Side-chain substitutions in a minibinder against a Dyella transcriptional regulator

The target, a Dyella transcriptional regulator or possibly one domain of it: MQRRAEDVVGMLKAVGNQNRLLLLCQMLDGKRSVNDLAETLGVAQSVVSQHLSLLRREGLVQGRREGQSIYYRISDERVHALMAALHEVLCKR

The 64-residue starting binder: ESLEEQFIEALAEAFDFDREVLRRYLRRERRRTENPLEALREIIEVAVAAARTQGRRARRRRSR

Co-folded model of the target and the binder:
């Protein structure tokens, strides 16, 4: 994985959105379906899909079809470590 | 440990940031929110600025 300043900026900008942070919180324990994420955030599935698409383009999540659903998981170790370190403060409120 | 310090430590560990640079930028972006998601979002904006600065400082610190 490249460690250029532009790559880090792009990743940080992708994470620096309240809805995307909440999505990452929901995926911390494992993969989540688009339906489950949309219900949790209280928004349309299309909104969740748009945020997940941006995260996927930055290499931060991966999507996989399993049966009738598409599931997403965190795929970047730095982002996973960040969310895990802050879970008690960030994700429990 | 304060919320801000927890965020600074986690970002520094995950992305190899200079903690003092993050603290300096955070003082300029002082905010008063109890919403952890918004607080982290704001600190991430600080980290973007730091990443651009750290690129220059990293050249001075690379001696290997």
């Amino acid at each position: 994985m490249q460690r250029r300043a532009e790559d880090v900026v792009g990743m940080l900008k992708a994470v620096g959105n309240q809805n995307r942070l909440l999505l990452l919180c929901q995926m911390l324990d494992g993969k989540r379906s688009v339906n489950d994420l949309a219900e949790t955030l209280g928004v349309a599935q299309s909104v969740v899909s748009q945020h997940l698409s941006l995260l996927r383009r930055e290499g931060l999540v991966q999507g996989r079809r399993e049966g009738q659903s598409i599931y997403y998981r965190i795929s970047d170790e730095r982002v996973h470590a960040l969310m895990a370190a802050l879970h008690e403060v960030l994700c429990k409120r | 440990e304060s919320l801000e310090e927890q965020f600074i430590e986690a970002l520094a560990e995950a992305f190899d940031f200079d903690r003092e640079v993050l603290r300096r930028y955070l003082r300029r972006e002082r905010r008063r929110t109890e919403n952890p998601l918004e607080a982290l979002r704001e600190i991430i904006e600080v980290a973007v600025a730091a990443a651009r600065t750290q690129g220059r400082r990293a050249r001075r610190r690379r001696s290997r």

The site was a mostly helical, largely hydrophobic surface. The binder's first helix lay against target Met11, Leu12, Arg78, Leu82, Leu86 and Val89, while its third reached from Leu90 and Leu21 past Gly16 to Val9 and Lys13. All structures and binding effects here were computed rather than measured, and may be mistaken.

Each candidate was made from the working design, the best so far, and compared with it. Substituted residues are always the binder's, and the residues they touch are the target's.

1. The first candidate changed Val48 to Ile, where valine touched target Val9, Leu12 and Lys13. Computed binding went up, and Ile48 was kept. It met the same partners, probably filling the space more fully with its extra carbon.

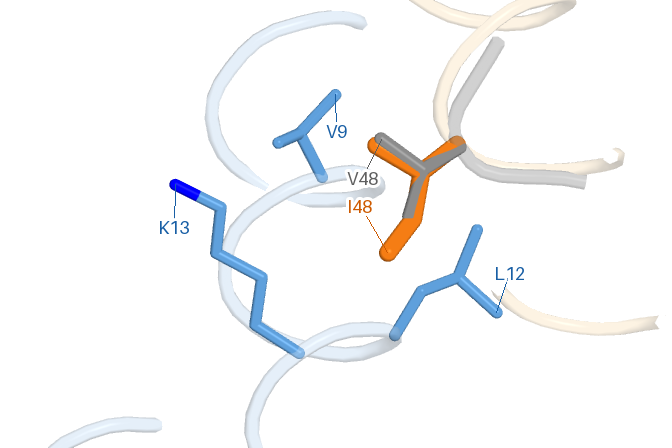
Val48 to Ile beside target Val9, Leu12 and Lys13, with the old side chain gray, the new one orange and target residues blue. In every panel, a dashed line is a polar contact in that particular model; only those that persist from model to model count as bonds in the text.

2. Next came Phe7 to Tyr, against Leu86, and Arg41 to Val, against Gly16. The pair gave a predicted gain and was carried forward. Tyr7 stayed on Leu86, while Val41 added Asn17 and Gln18, although binder Glu38 lost its hydrogen bond to Gln18. A compact side chain may fit this loop better, but the credit could not be divided.

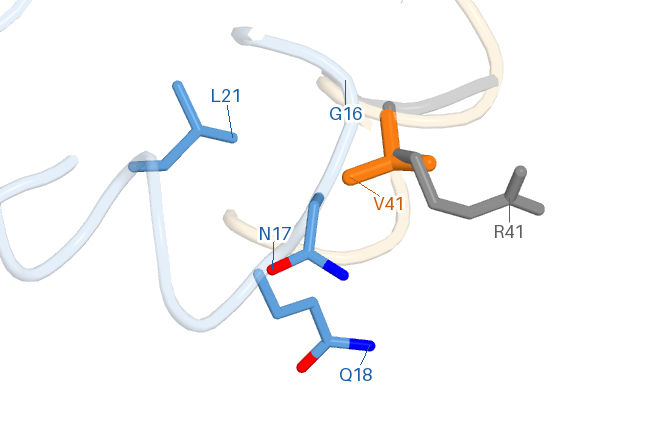
Arg41 to Val near target Gly16, Asn17 and Gln18.

3. This candidate combined Leu3 to Ile, Ala14 to Asn and Phe15 to Tyr. Leu3 had touched Val89, Ala14 Leu82, and Phe15 a pocket of Val8, Met11, Leu12, Arg78 and Leu82. Computed binding fell sharply, and no reliable docking emerged. Polar groups may have been costly in such greasy surroundings.

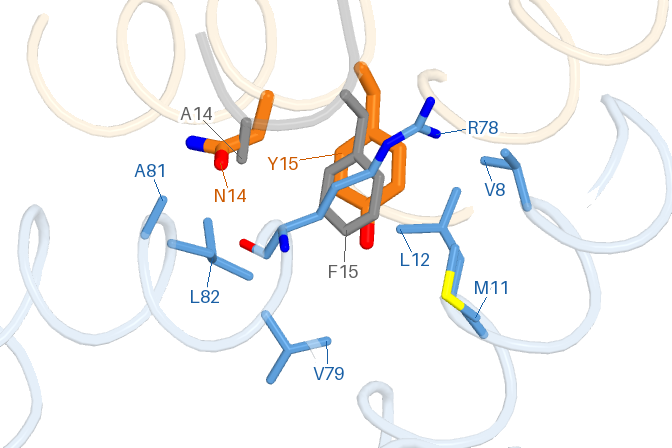
Phe15 to Tyr and Ala14 to Asn, overlaid on the earlier pose near target Met11, Leu12, Arg78 and Leu82.

4. Pro36 to Ala replaced a residue that only grazed Val89 and Leu90. The predicted loss was large, and the binder's placement became uncertain. Such light contacts hardly explained it; proline may instead have shaped the start of the third helix.

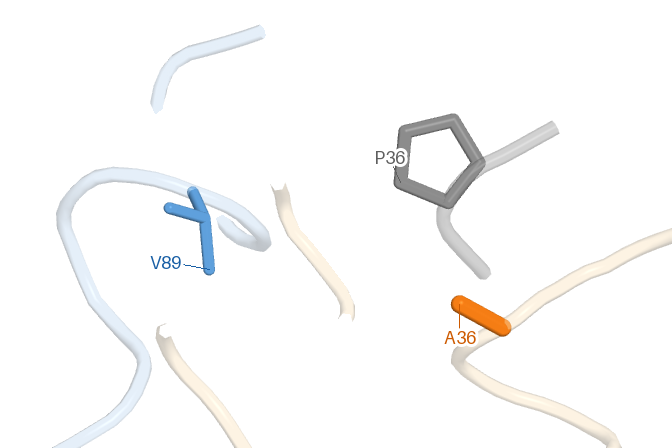
Pro36 to Ala, overlaid on the earlier pose beside target Val89.

5. Leu11 to Phe, against Leu82, was paired with Phe15 to Tyr, in the pocket around Met11 and Leu12. Together they were predicted to weaken binding greatly. With no dependable pose, crowding near Leu82 or a buried hydroxyl remained guesses, though Tyr15 had now featured in two such losses.

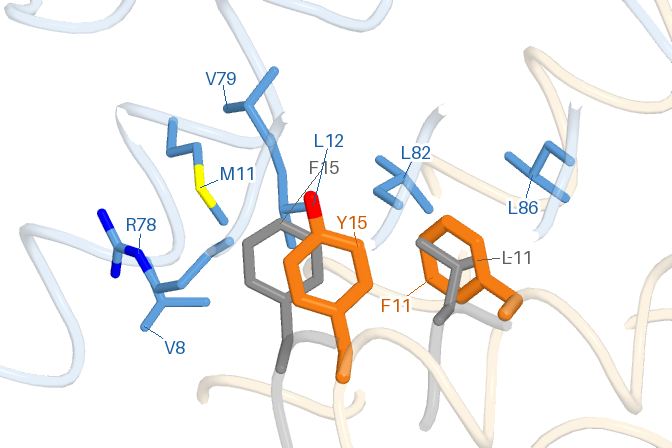
Phe15 to Tyr and Leu11 to Phe near target Met11, Leu12, Leu82 and Leu86.

6. Ala39 to Leu and Thr53 to Glu altered positions with no lasting target contact. Computed binding rose, and both joined the working design. Neither new residue engaged the target, so the contacts offered no explanation; a steadier third helix was one possibility.

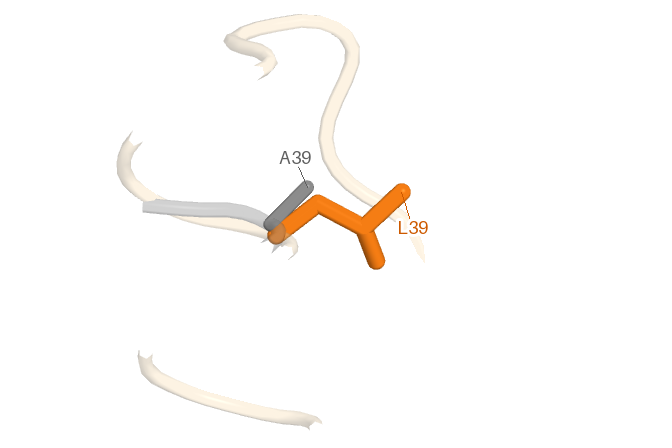
Ala39 to Leu, with no target residue close enough to draw.

7. Tyr7 to Phe, on Leu86, came with Pro36 to Val, at the fringe of Val89 and Leu90. A large predicted loss followed. Phe7 added Leu82 and Val36 still brushed its neighbors, but binder Leu40 lost Leu21. Given candidate 4, removing proline was the likelier cause.

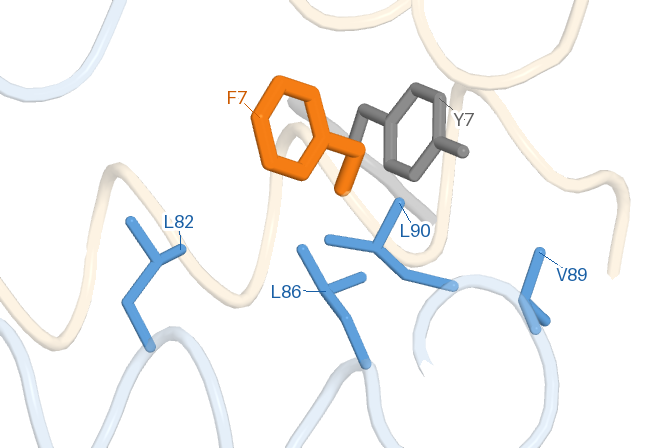
Tyr7 to Phe near target Leu82, Leu86 and Val89.

8. The substitutions were Tyr7 to Trp, on Leu86; Val41 to Asn, on Gly16, Asn17 and Gln18; and Arg52 to Tyr, on Val9 and near the like charge of Lys13. They were expected to hurt badly. No trustworthy complex emerged, so added bulk could not be separated from lost hydrophobic packing.

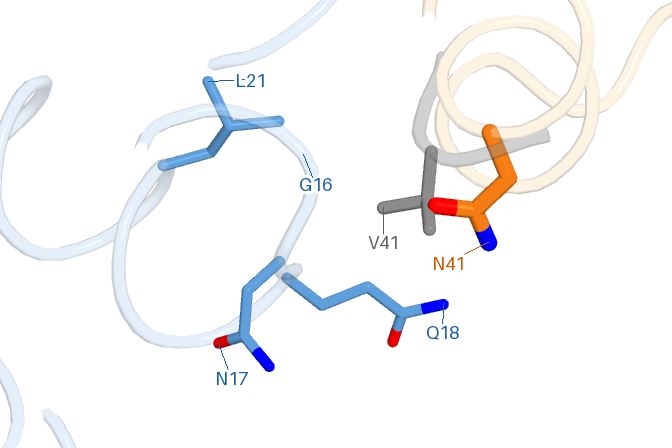
Val41 to Asn near target Gly16, Asn17 and Gln18.

9. Ala14 to Glu, facing Leu82, accompanied Pro36 to Ile, at the edge of Val89 and Leu90. Computed binding dropped steeply, leaving the pose unresolved. A charge beside leucine may have been unwelcome, but losing proline could have sufficed.

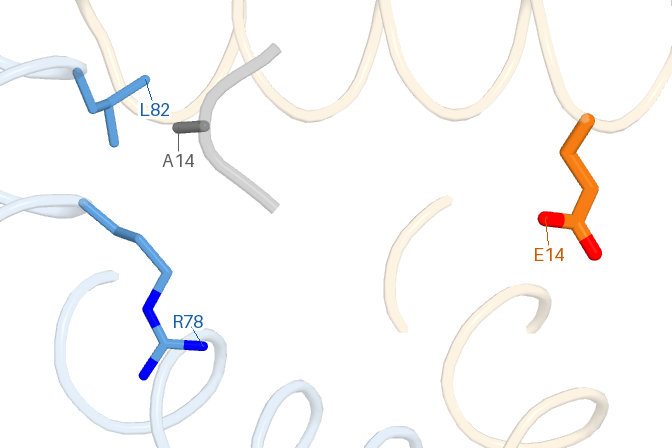
Ala14 to Glu, overlaid on the earlier pose near target Arg78 and Leu82.

10. Ala14 to Gly removed the methyl group on Leu82, while Ala58 to Leu changed a residue without steady partners. The result was a predicted loss. Gly14 merely skimmed Arg78, and Leu58 found no partner. Glycine probably cost both packing and helix stability.

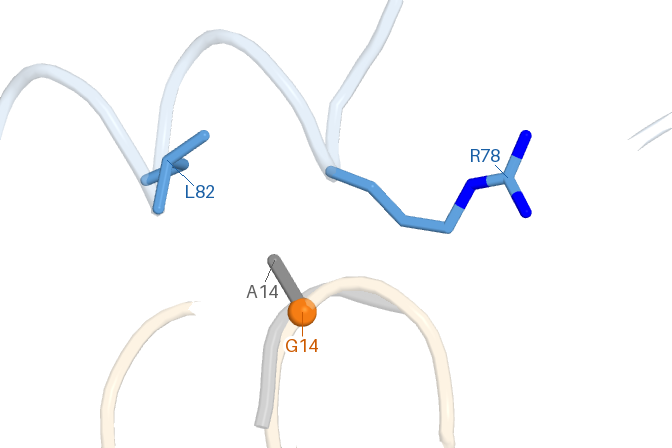
Ala14 to Gly near target Arg78 and Leu82.

11. Tyr7 to His, on Leu86, was tried with Leu37 to Tyr, among Gln18, Leu21, Leu22 and Leu90. Computed binding was essentially unchanged, and neither was kept. His7 held Leu86, while Tyr37 added Cys25 and a hydrogen bond to the Leu90 backbone. However, binder Leu40 lost Leu90 and binder Val41 lost Gln18, perhaps cancelling the benefit.

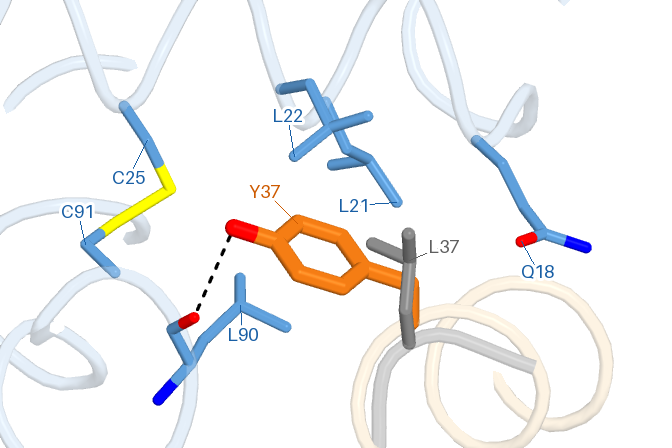
Leu37 to Tyr among target Gln18, Leu21, Leu22, Cys25 and Leu90.

12. Val41 to Asn, along Gly16 to Gln18, returned with Arg52 to Ile, by Val9 and Lys13, and Ala58 to Thr, off the interface. Computed binding went far down. Asn41 hydrogen-bonded to the Asn17 backbone but packed against Gly16 alone. Ile52 kept Val9 without the charge repulsion, and Thr58 stayed unengaged. Poorer packing at 41 was plausible, although both Asn41 candidates also lacked Arg52.

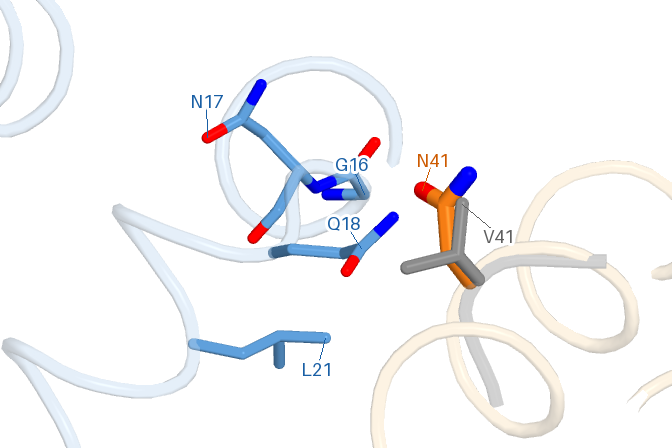
Val41 to Asn beside target Gly16, Asn17, Gln18 and Leu21.

13. This candidate carried Gln6 to Phe, Ala10 to Leu and Leu37 to Arg. Gln6 had brushed Leu86 and Val89, Ala10 had touched Leu86, and Leu37 had met Gln18, Leu21, Leu22 and Leu90. The set was predicted to weaken binding. Phe6 rested on Val89, and Leu10 added Leu82 and Ala85, while binder Leu11 lost Leu82. Arg37 hydrogen-bonded to the Leu90 backbone but gave up Leu21. Crowding at 10 or charge among leucines may have been responsible.

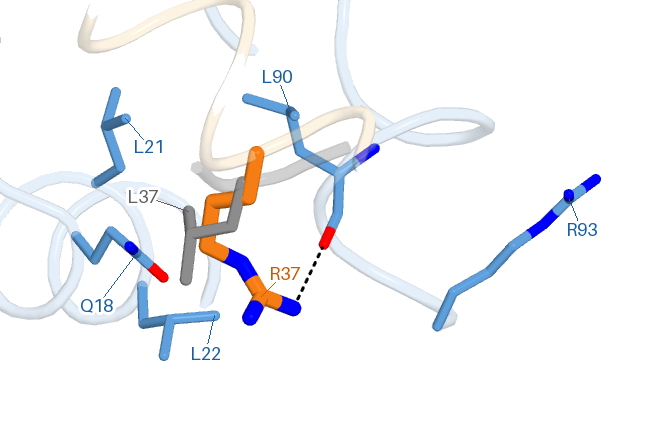
Leu37 to Arg near target Gln18, Leu21, Leu22 and Leu90.

14. Gly55 to Ala, just reaching Ala5, was combined with Arg59 to Asn, against Gln2. Predicted binding held level, so the working design stood. Both new residues touched those partners only faintly, suggesting that this end contributed little.

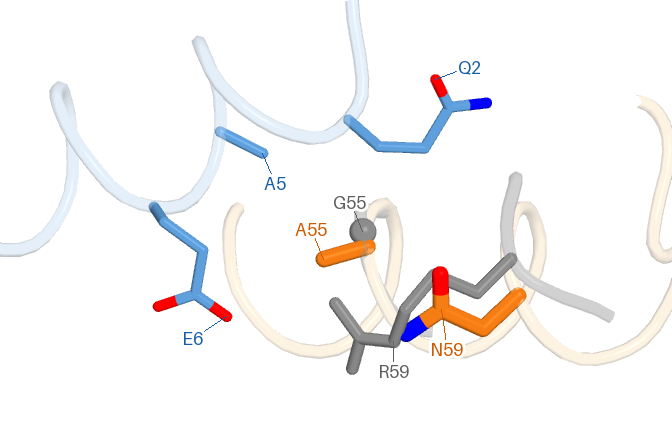
Arg59 to Asn and Gly55 to Ala near target Gln2 and Ala5.

15. Val41 to Thr, on Gly16, Asn17 and Gln18, came with Ala51 to Met, lightly touching Ala5, Val8 and Val9. There was no clear predicted change, and neither was adopted. Thr41 kept valine's partners, probably through its similar branched shape, while Met51 settled against Ala5 and Val8.

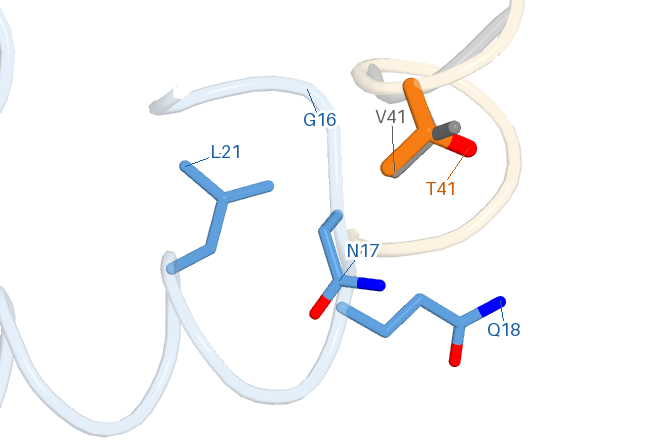
Val41 to Thr beside target Gly16, Asn17 and Gln18.

16. Gln6 to Phe, at the margin of Leu86 and Val89, was paired with Glu42 to Ile, which had no steady partner. The pair was expected to help and was retained. Phe6 lay against both residues, and binder Tyr7 gained Val89, while Ile42 remained clear of the target. Better hydrophobic coverage was the likely reason, though Phe6 was never tested alone.

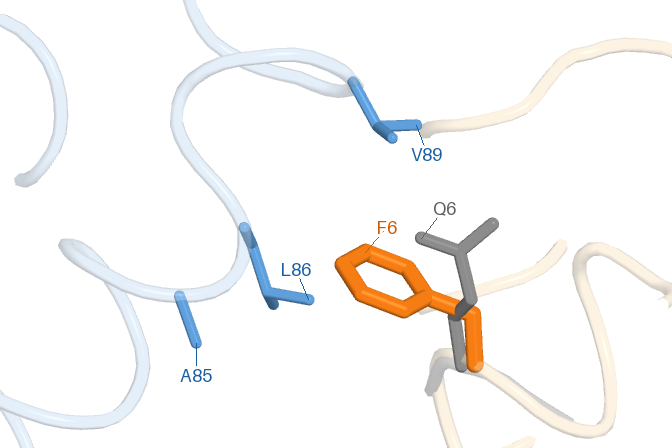
Gln6 to Phe near target Ala85, Leu86 and Val89.

17. The substitutions were Phe17 to Leu, on Val8 and Leu12; Leu40 to Met, on Leu21, Leu86 and Leu90; and Arg59 to His, on Gln2. They were predicted to strengthen binding, and all were kept. Met40 added Leu82, whereas Leu17 only grazed Val8 and His59 left the target. Binder Phe15 gained Val8, Ile44 gained Leu21 and Ala47 gained Leu12, while Ala10 lost Leu86. Flexible methionine and a smaller loop residue may have let the helices settle closer.

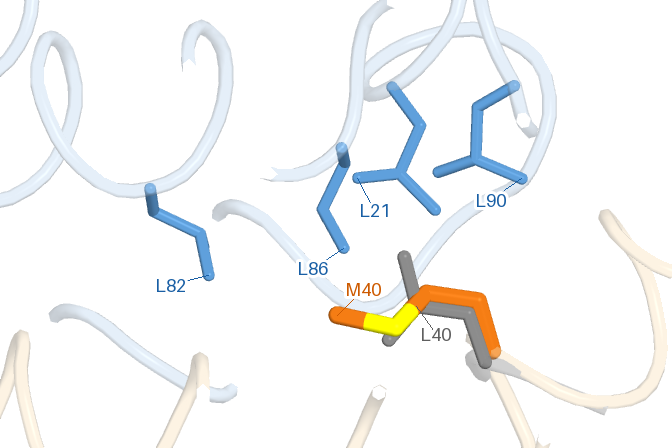
Leu40 to Met among target Leu21, Leu82, Leu86 and Leu90.

Candidate 17 was the best overall, with a confidently modelled interface and predicted binding far above the start: ESLEEFYIEALAEAFDLDREVLRRYLRRERRRTENPLELMVIIIEVAIAAAREQGRRAHRRRSR

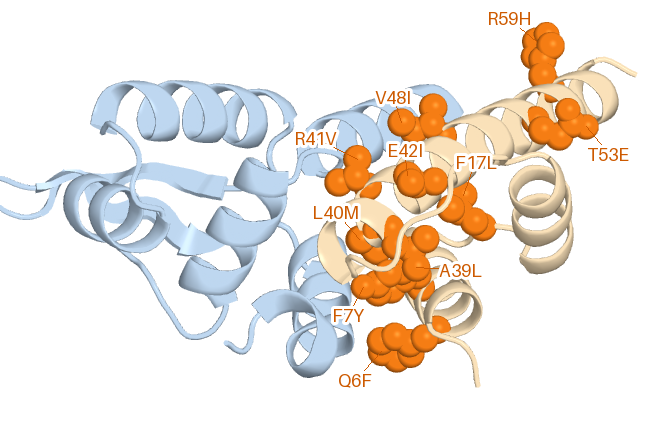
The final complex, with the target pale blue, the binder pale orange and side chains differing from the start as orange spheres.

The predictions favored broad hydrophobic coverage of this target. On the binder's first helix, that meant Leu3 and aromatics at 6 and 7 over target Leu86 and Val89, Leu11 and a small Ala14 on Leu82, and Phe15 against Val8, Met11 and Leu12. On the third, it meant Leu37 and Met40 around target Leu21 and Leu90, a small branched residue at 41 by Gly16 to Gln18, and isoleucines at 44 and 48 flanking Leu12.

The predictions argued against replacing binder Pro36, despite its slight contact. Less certainly, because these came in combinations, they disfavored Tyr15, Asn41, Arg37, and glycine or polar residues at 14. No candidate with a new hydrogen bond to the target's backbone improved computed binding; the gains mostly accompanied well-fitted nonpolar side chains.